# Substitutions in a minibinder against a transport-associated OB domain protein

The target is Transport-associated OB type 1 domain-containing protein.

Target sequence: MVLADDIAVMDRGKILQFAGKEEIFRKPVNEFIARFVGVETLVDGIILEREGNVCKVGVTARKSNIEVFVVSQERRGTRVTLAIRPEDVILYSTEISSEESSAMNMFKGKITEIRDIGIFKRIEIDCGFQLSSFVTQNSVNRLKLALSKEITAAVKASSIHMFKR

Starting binder sequence: MKLSEFSEEVQELLRAIFRKLGEKTERLNVYLLNPENPNEYHIYRISRDPETGEIEVRLFYRDKDGNLSEVEIDPEKFKKVIEELYKYLFR

This is the structural model for those sequences.
């Protein structure tokens, strides 16, 4: 992983698994951990500007300057945490501009992992920050999703949740 | 909550945990499972500022629809979580 995140999973006071994020993804000890642990994207940032109800947030990424658009009335300079659910991440196998979609956020990245979690496939994408998407097996086949494939991830500004810091 | 807002014991345990995890670790997320409803759970997000070394603890709740909310930390419950993490890492 670009940054070292550690994850502990506890059930009723007992540790089920405690490992680096990559090991949690690669060798989850049960289906719940595979499905739910580490799937929410939580990224920190600062509001760079706001036009109407849409904020442009500069997110903290490794050596990258990444901007994320979020519906919010928070003011410029507010430090925030953004949460993106994997259900709200739509994948395109070709380049798509924001001018061709109602989604204001288009993140280009590479697929780093594909995992079967039962009802969905969990797709991990490095787009300067780590992003997860849930897709069906049908979508994996149709879009020819594979490790290292370049992909575009689209996320509506209205689907991102913002927490003040 | 900033680390300084916790008891001295918790502060010592958390610093020991981060030393054990290594200087490259900036975040420790602790998932607390709900045995009665596995789609709902709490997450402690424990972050260490790389410049100042300051540690901050935030607690989030994920509801059955996948929505996160930030909730207040009960320091005594957090202490028990940290004690278990410490025992595991230093066993």
């Amino acid at each position: 992983m670009v940054l070292a995140d550690d994850i502990a999973v506890m059930d009723r006071g007992k540790i089920l698994q405690f490992a680096g994020k990559e090991e949690i993804f690669r060798k989850p000890v049960n289906e719940f951990i595979a499905r739910f642990v580490g799937v929410e994207t939580l990224v920190d940032g600062i509001i760079l500007e706001r036009e109407g109800n849409v904020c442009k947030v500069g997110v903290t990424a490794r050596k990258s300057n990444i901007e994320v658009f979020v519906v919010s009335q928070e003011r410029r300079g507010t430090r925030v945490t953004l949460a993106i659910r994997p259900e709200d991440v739509i994948l395109y196998s070709t380049e798509i501009s924001s001018e061709e979609s109602s989604a204001m956020n288009m993140f280009k990245g590479k697929i780093t992992e594909i995992r079967d979690i039962g009802i969905f496939k969990r797709i991990e994408i490095d787009c300067g920050f780590q992003l997860s998407s849930f897709v069906t097996q049908n979508s994996v086949n149709r879009l020819k999703l594979a490790l290292s494939k370049e992909i575009t991830a689209a996320v509506k500004a209205s689907s991102i949740h913002m927490f003040k810091r | 909550m900033k680390l300084s807002e916790f008891s001295e014991e918790v502060q010592e345990l958390l610093r020991a945990i981060f030393r054990k995890l290594g200087e490259k670790t900036e975040r420790l997320n602790v998932y607390l499972l709900n045995p009665e409803n596995p789609n709902e759970y709490h997450i402690y997000r424990i972050s260490r500022d790389p410049e100042t070394g300051e540690i901050e603890v935030r607690l989030f709740y994920r509801d059955k629809d996948g929505n996160l909310s930030e909730v207040e930390i009960d320091p005594e419950k957090f202490k028990k979580v940290i004690e278990e993490l410490y025992k595991y890492l230093f066993r």

All structures and binding changes here are computational predictions, and none has been checked by measurement.

1. Looking at N67Y, the predicted binding verdict is favorable. In the binder's fourth strand, N67 only grazes target R85, whereas tyrosine lies against that arginine and hydrogen-bonds to it. The added reach and flat ring probably explain the gain, although binder R27 loses its salt bridge to target D5. N67Y enters the working design.

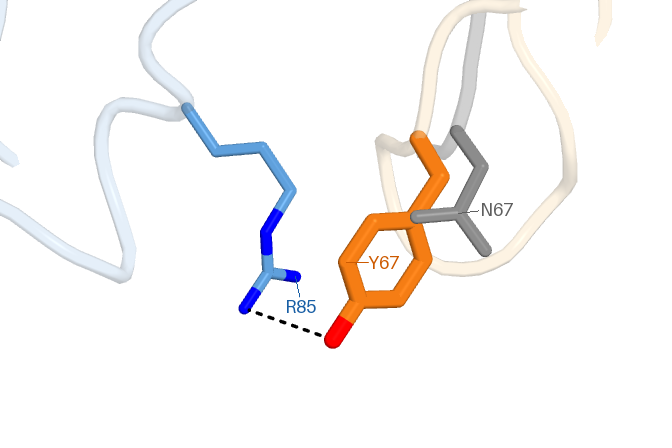
N67Y beside target R85, with the old side chain gray, the new one orange and target residues blue. Dashes in these pictures mark polar contacts in a single prediction; some don't hold up in repeat predictions, and the text doesn't count them.

2. T25G with L33Y, applied to this binder, yields predicted binding about equal to that of the working design. Glycine gives up the loop threonine's hydrogen bond and packing with target D6. In another loop, tyrosine adds contacts with target M10, D11 and L16 and a hydrogen bond to target N30. Binder E26 also loses its backbone bond to target A4, so gains and losses may cancel. Neither substitution is kept.

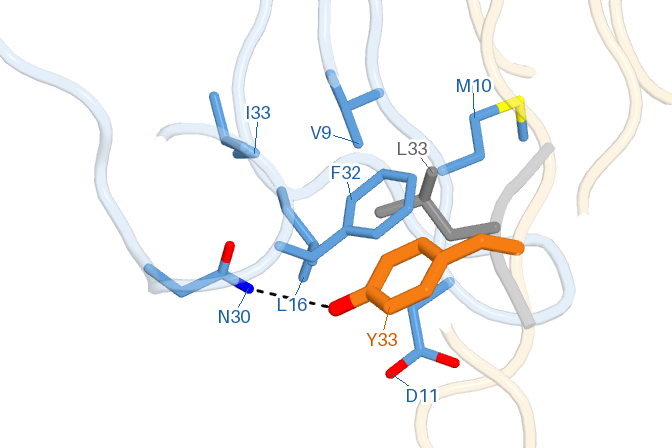
L33Y among target V9, M10, D11, L16, N30 and F32.

3. In this binder, E26D with R58Q is predicted to boost binding. Loop position 26 keeps its backbone bond to target A4. In the third strand, glutamine retains the hydrogen bond to target T81, gives up contacts with target K164 and R165, and removes a positive charge beside R165. Relief of that repulsion is a plausible reason, but the two effects cannot be separated. Both substitutions are carried forward.

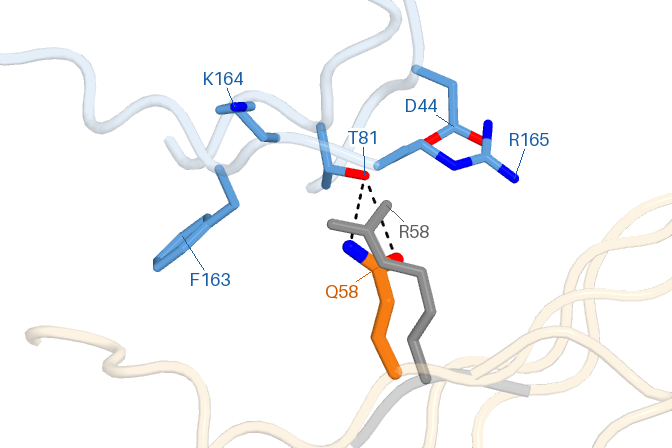
R58Q with target T81, K164 and R165.

4. For L68M, the computed verdict on binding is unfavorable. Like leucine, methionine at this fourth-strand position rests on target F163 and makes a backbone hydrogen bond to target H161. Binder Y31 stops packing against target G38, but the contacts offer no clear explanation. The working design keeps L68.

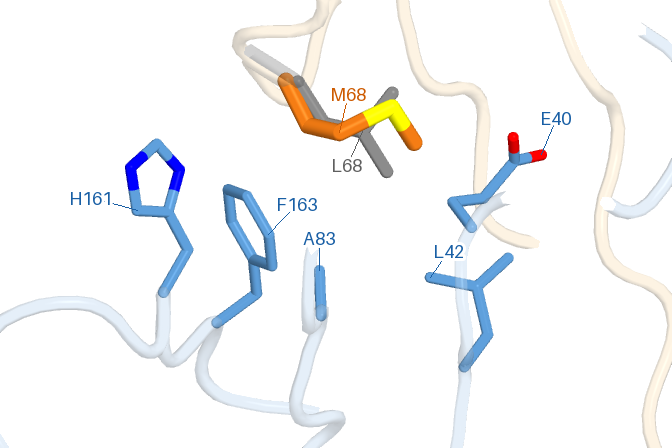
L68M with target E40, H161 and F163.

5. Applying Q58E and Y88W yields a much looser binder in the prediction. Glutamate loses the hydrogen bond to target T81 and only brushes target F163 and K164. In the second helix, tryptophan covers target I15 and F18 as tyrosine does. Binder R45 picks up a bond to T81, while binder Y41 loses one to target E40. The disturbed polar contacts may be responsible, though the larger ring could also contribute. The candidate is dropped.

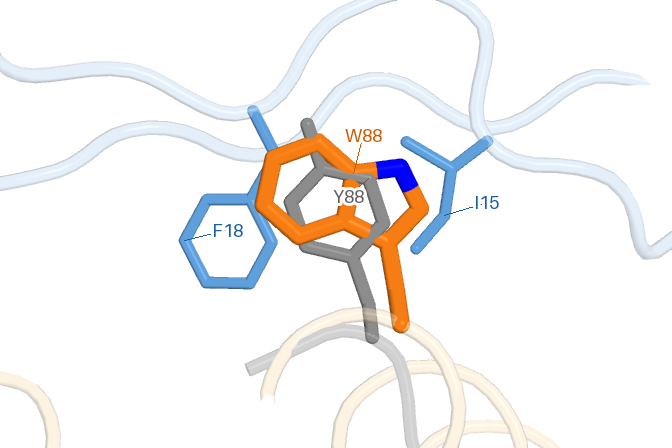
Y88W beside target I15 and F18.

6. In this binder, I43T with L85F sharply reduces predicted binding. In the second strand, I43 leans on target E40, whereas the smaller threonine finds no stable partner. In the second helix, phenylalanine keeps target F18 but trades I15 for A8. Binder L28 and V30 lose their packing on target F18 and M10 respectively, which suggests that the ring unsettles neighboring hydrophobic residues. Either substitution could be costly, and neither is kept.

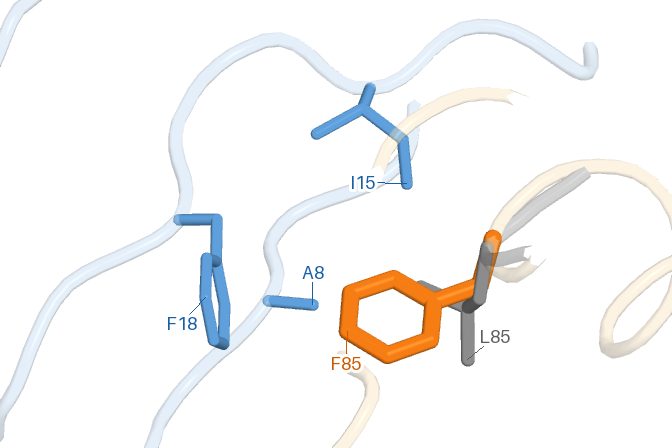
L85F with target A8, I15 and F18.

7. Looking at R27H with N29L, the modelled verdict is favorable. Both sit in the binder's first strand, which pairs with a target strand, and the backbone bonds to target D6 and A8 persist. Histidine replaces a salt bridge to target D44 with a hydrogen bond and leaves target D5. Leucine adds packing against target I7, and binder P50 now meets target L3. The extra nonpolar contact may explain the gain, though neither substitution is tested alone. Both join the working design.

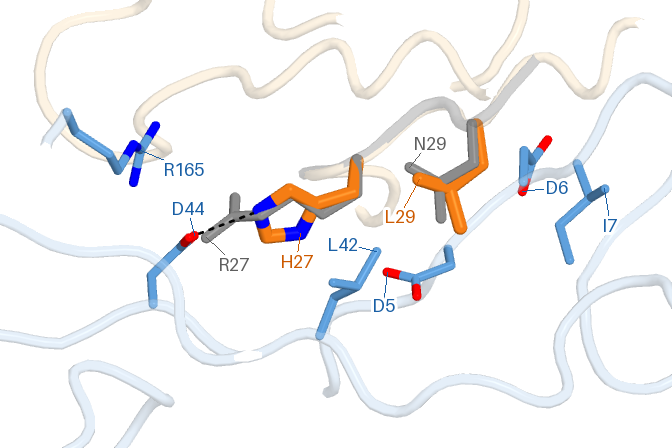
R27H and N29L with target D5, D6, I7 and D44.

8. F60L and V81H together yield a binder expected to hold the target far more loosely. In the third strand, leucine still meets target F163 and adds L42, while histidine in the second helix stays on target M10. However, binder L68 loses target F163 and binder L85 loses target I15. Removing an aromatic ring and setting a polar group against methionine may each weaken a hydrophobic patch. The working design is unchanged.

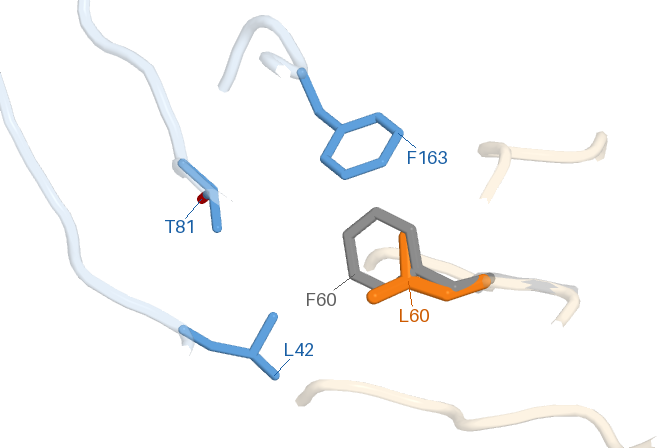
F60L with target L42, T81 and F163.

9. In this binder, L32Y does not appreciably alter predicted binding. This first-strand position lies against target M10 either way, and tyrosine adds a hydrogen bond to the backbone of target G13. That bond may do little more than replace one with water. L32 stays.

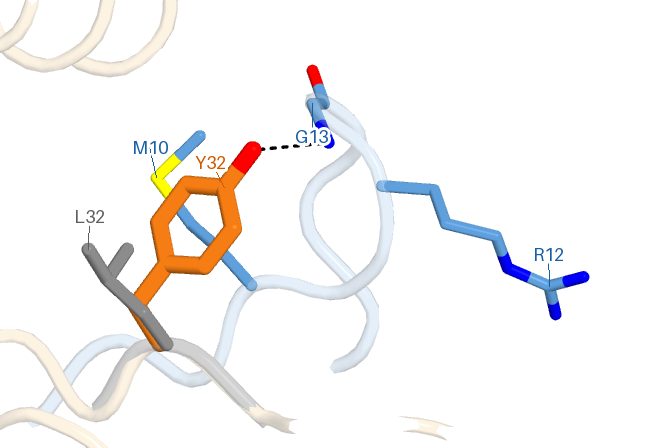
L32Y with target M10, R12 and G13.

10. For D26L with Y67N, the predicted verdict is unfavorable. Leucine keeps the loop's contacts with target L3 and A4 and removes a negative charge near target D5, although binder P50 loses L3. Asparagine gives up the packing and hydrogen bond at target R85. Given candidate 1, this reversal is the likelier cause. Both substitutions are discarded.

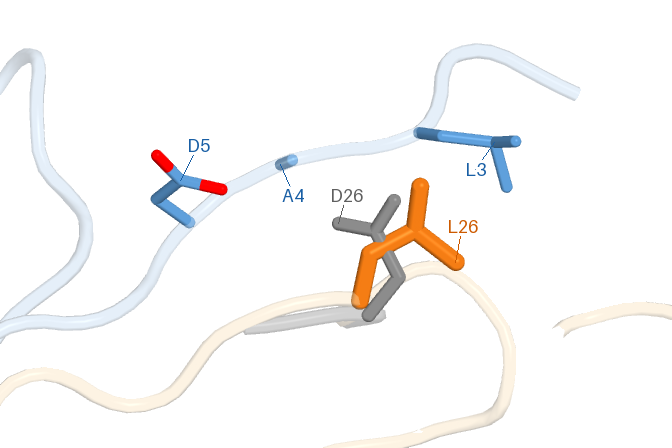
D26L beside target L3, A4 and D5.

11. I43K with Y67N, applied to the working design, yields a looser binder by computation. Lysine exchanges packing on target E40 for a salt bridge, while asparagine hydrogen-bonds to target R85 without the ring's packing. Binder Y31 loses its hydrogen bond to E40, and binder Y41 loses both of its contacts with target F36. The new charge pair apparently cannot cover these losses, and the candidate is set aside.

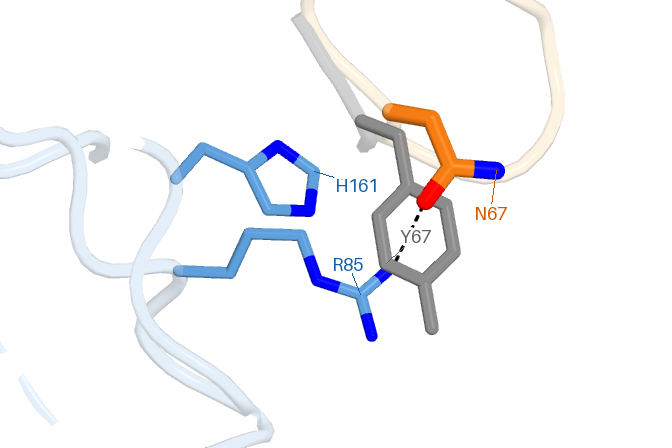
Y67N with target R85 and H161.

12. In this binder, H27K leaves modelled binding about where it is. Lysine preserves the first strand's backbone bond to target D6, touches target D5 and turns the hydrogen bond with target D44 into a salt bridge. A full positive charge seems to offer no net advantage here, so H27 remains.

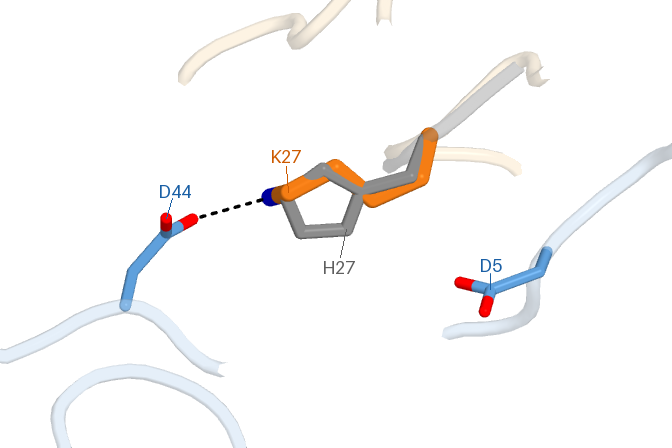
H27K with target D5 and D44.

13. Looking at S69K with L89A, the computed verdict is neutral. Position 69 in the fourth strand only skims target F163 with either side chain. Near the end of the second helix, alanine gives up most of leucine's contact with target F18. That contact may be dispensable because binder L21, L28, L85 and Y88 also cover the ring. Neither substitution is adopted.

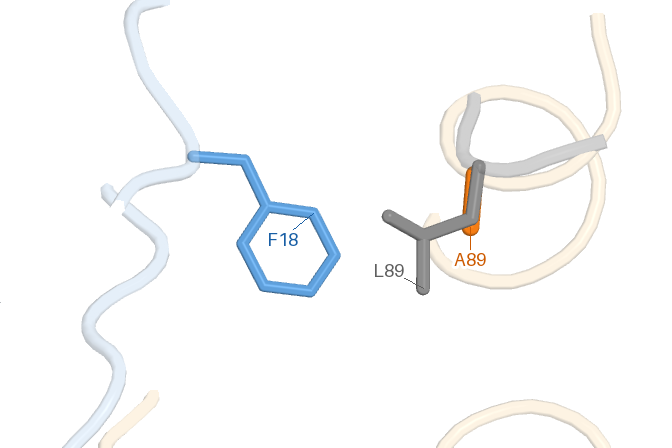
L89A beside target F18.

14. Applying D26E and Q58N yields much weaker predicted binding. Glutamate retains the loop's contacts with target L3 and A4, but its charge now lies near target D44 instead of D5. Asparagine, one carbon shorter than glutamine, loses the hydrogen bond to target T81. As in candidate 5, losing this bond accompanies a large drop despite a new salt bridge from binder R62 to target E87, though a second substitution again clouds the cause. D26 and Q58 stay.

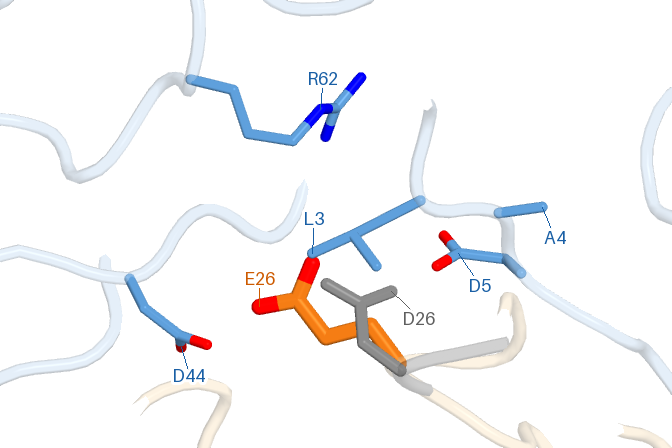
D26E with target L3, A4, D5 and D44.

15. In this binder, D26F with L33N makes little difference to expected binding. Both loop positions keep their backbone bonds, to target A4 and M10 respectively. Phenylalanine removes the like charge near target D5, and asparagine trades target V9 for D11 while staying on F32. Binder P38 and P50 lose their packing on the target. Backbone pairing may matter more than side-chain identity at these positions, or opposing effects may cancel. The pair is not retained.

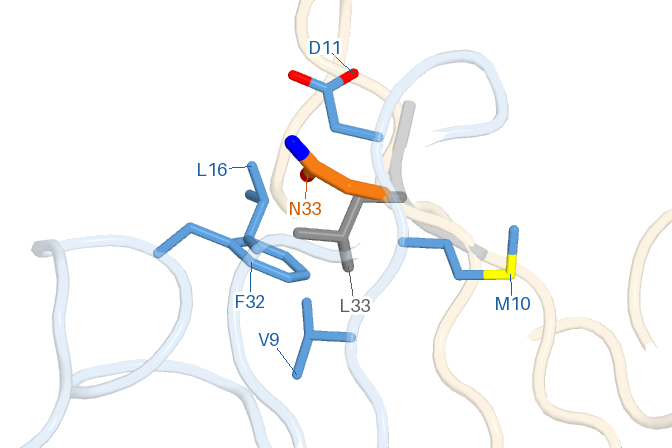
L33N among target V9, M10, D11 and F32.

16. For I43H, the predicted verdict is strongly unfavorable. Histidine loses this second-strand position's packing on target E40 and scarcely reaches target L42. Binder Y31 loses its hydrogen bond to E40, and binder L21 and P35 lose target D6 and R12 respectively. A flat, polar ring probably fits poorly in the space that branched isoleucine fills. I43 is retained.

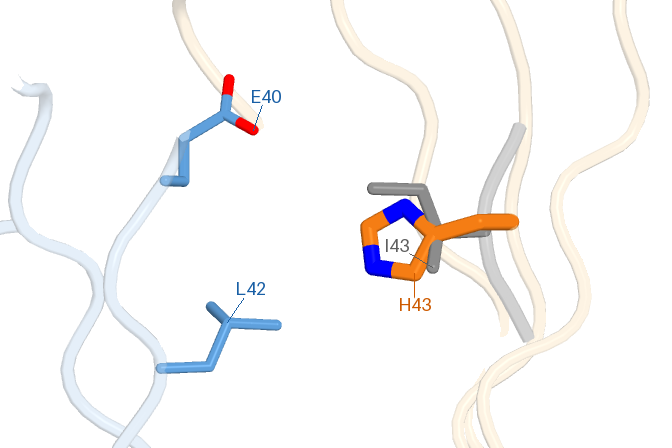
I43H with target E40 and L42.

17. T25R with R45F yields a far looser binder in the model. In the loop, arginine replaces threonine's hydrogen bond to target D6 with a salt bridge and touches target D5. In the second strand, phenylalanine removes a like charge near target R165 but forfeits the salt bridge to D44, the hydrogen bond to T81 and the packing on L42. The binder shifts, with backbone bonds moving from target A4 to D5. Loss of the R45 contacts is a plausible cause, but T25R could also drive the shift. Neither is kept.

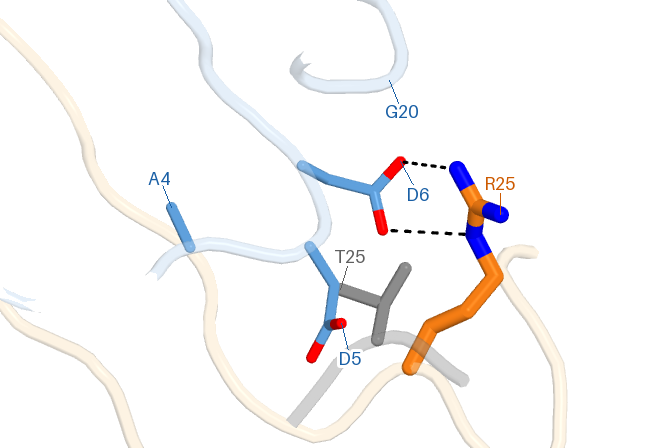
T25R with target A4, D5 and D6.

18. In this binder, I43K alone is predicted to reduce binding. Lysine again forms a salt bridge with target E40, and binder Y31 again loses its hydrogen bond to that glutamate, while binder Y67 gains contact with target H161. Unlike candidate 11, this one isolates the lysine as harmful. It may compete with Y31 for E40 while giving up isoleucine's nonpolar fit. The working design stands.

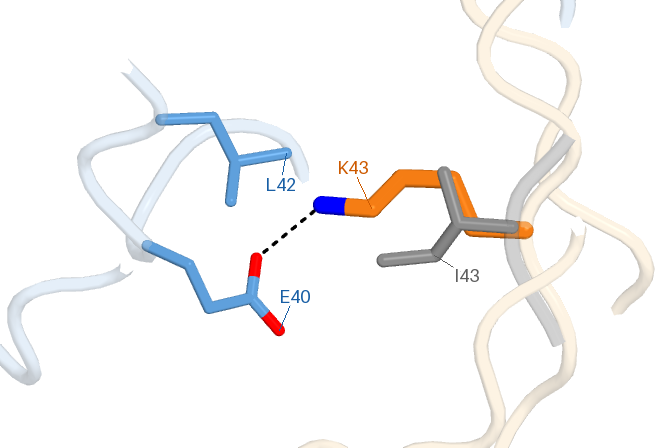
I43K with target E40 and L42.

The best design overall is candidate 7, which carries E26D, R27H, N29L, R58Q and N67Y. It is predicted to bind far better than the starting binder, and its interface is modelled with confidence.

Final binder sequence: MKLSEFSEEVQELLRAIFRKLGEKTDHLLVYLLNPENPNEYHIYRISRDPETGEIEVQLFYRDKDGYLSEVEIDPEKFKKVIEELYKYLFR

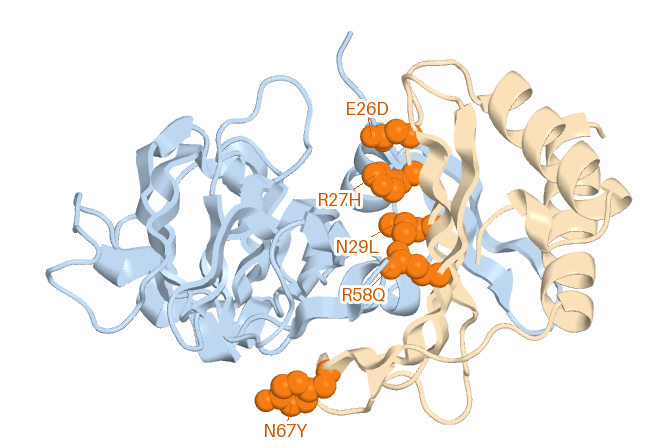
The final complex, with the target pale blue, the binder pale orange and the side chains that differ from the start as orange spheres.

The predictions favor a binder whose residues 26 to 33 pair backbone to backbone with target A4, D6, A8 and M10. Hydrophobic side chains flank this pairing: binder L29 and Y31 on target I7, binder V30 and V81 on target M10, and binder L85 and Y88 on target I15 and F18. On the neighboring target surface, the clearest preferences are for binder isoleucine at 43 against E40, tyrosine at 67 against R85 and leucine at 68 against F163. Paired substitutions suggest, less firmly, arginine at 45 for target D44 and T81, a neutral glutamine long enough to reach T81 at 58, and phenylalanine at 60 for target F163. Binder positions 27 and 32 accept lysine and tyrosine respectively, and 33, 69 and 89 also appear tolerant.

The predictions argue against polar or charged residues at binder position 43 and methionine at 68. With less certainty, they disfavor a shorter or acidic side chain at 58, histidine at 81 and bulkier rings at 85 or 88. An added salt bridge or hydrogen bond does not by itself improve predicted binding, especially when it costs existing packing.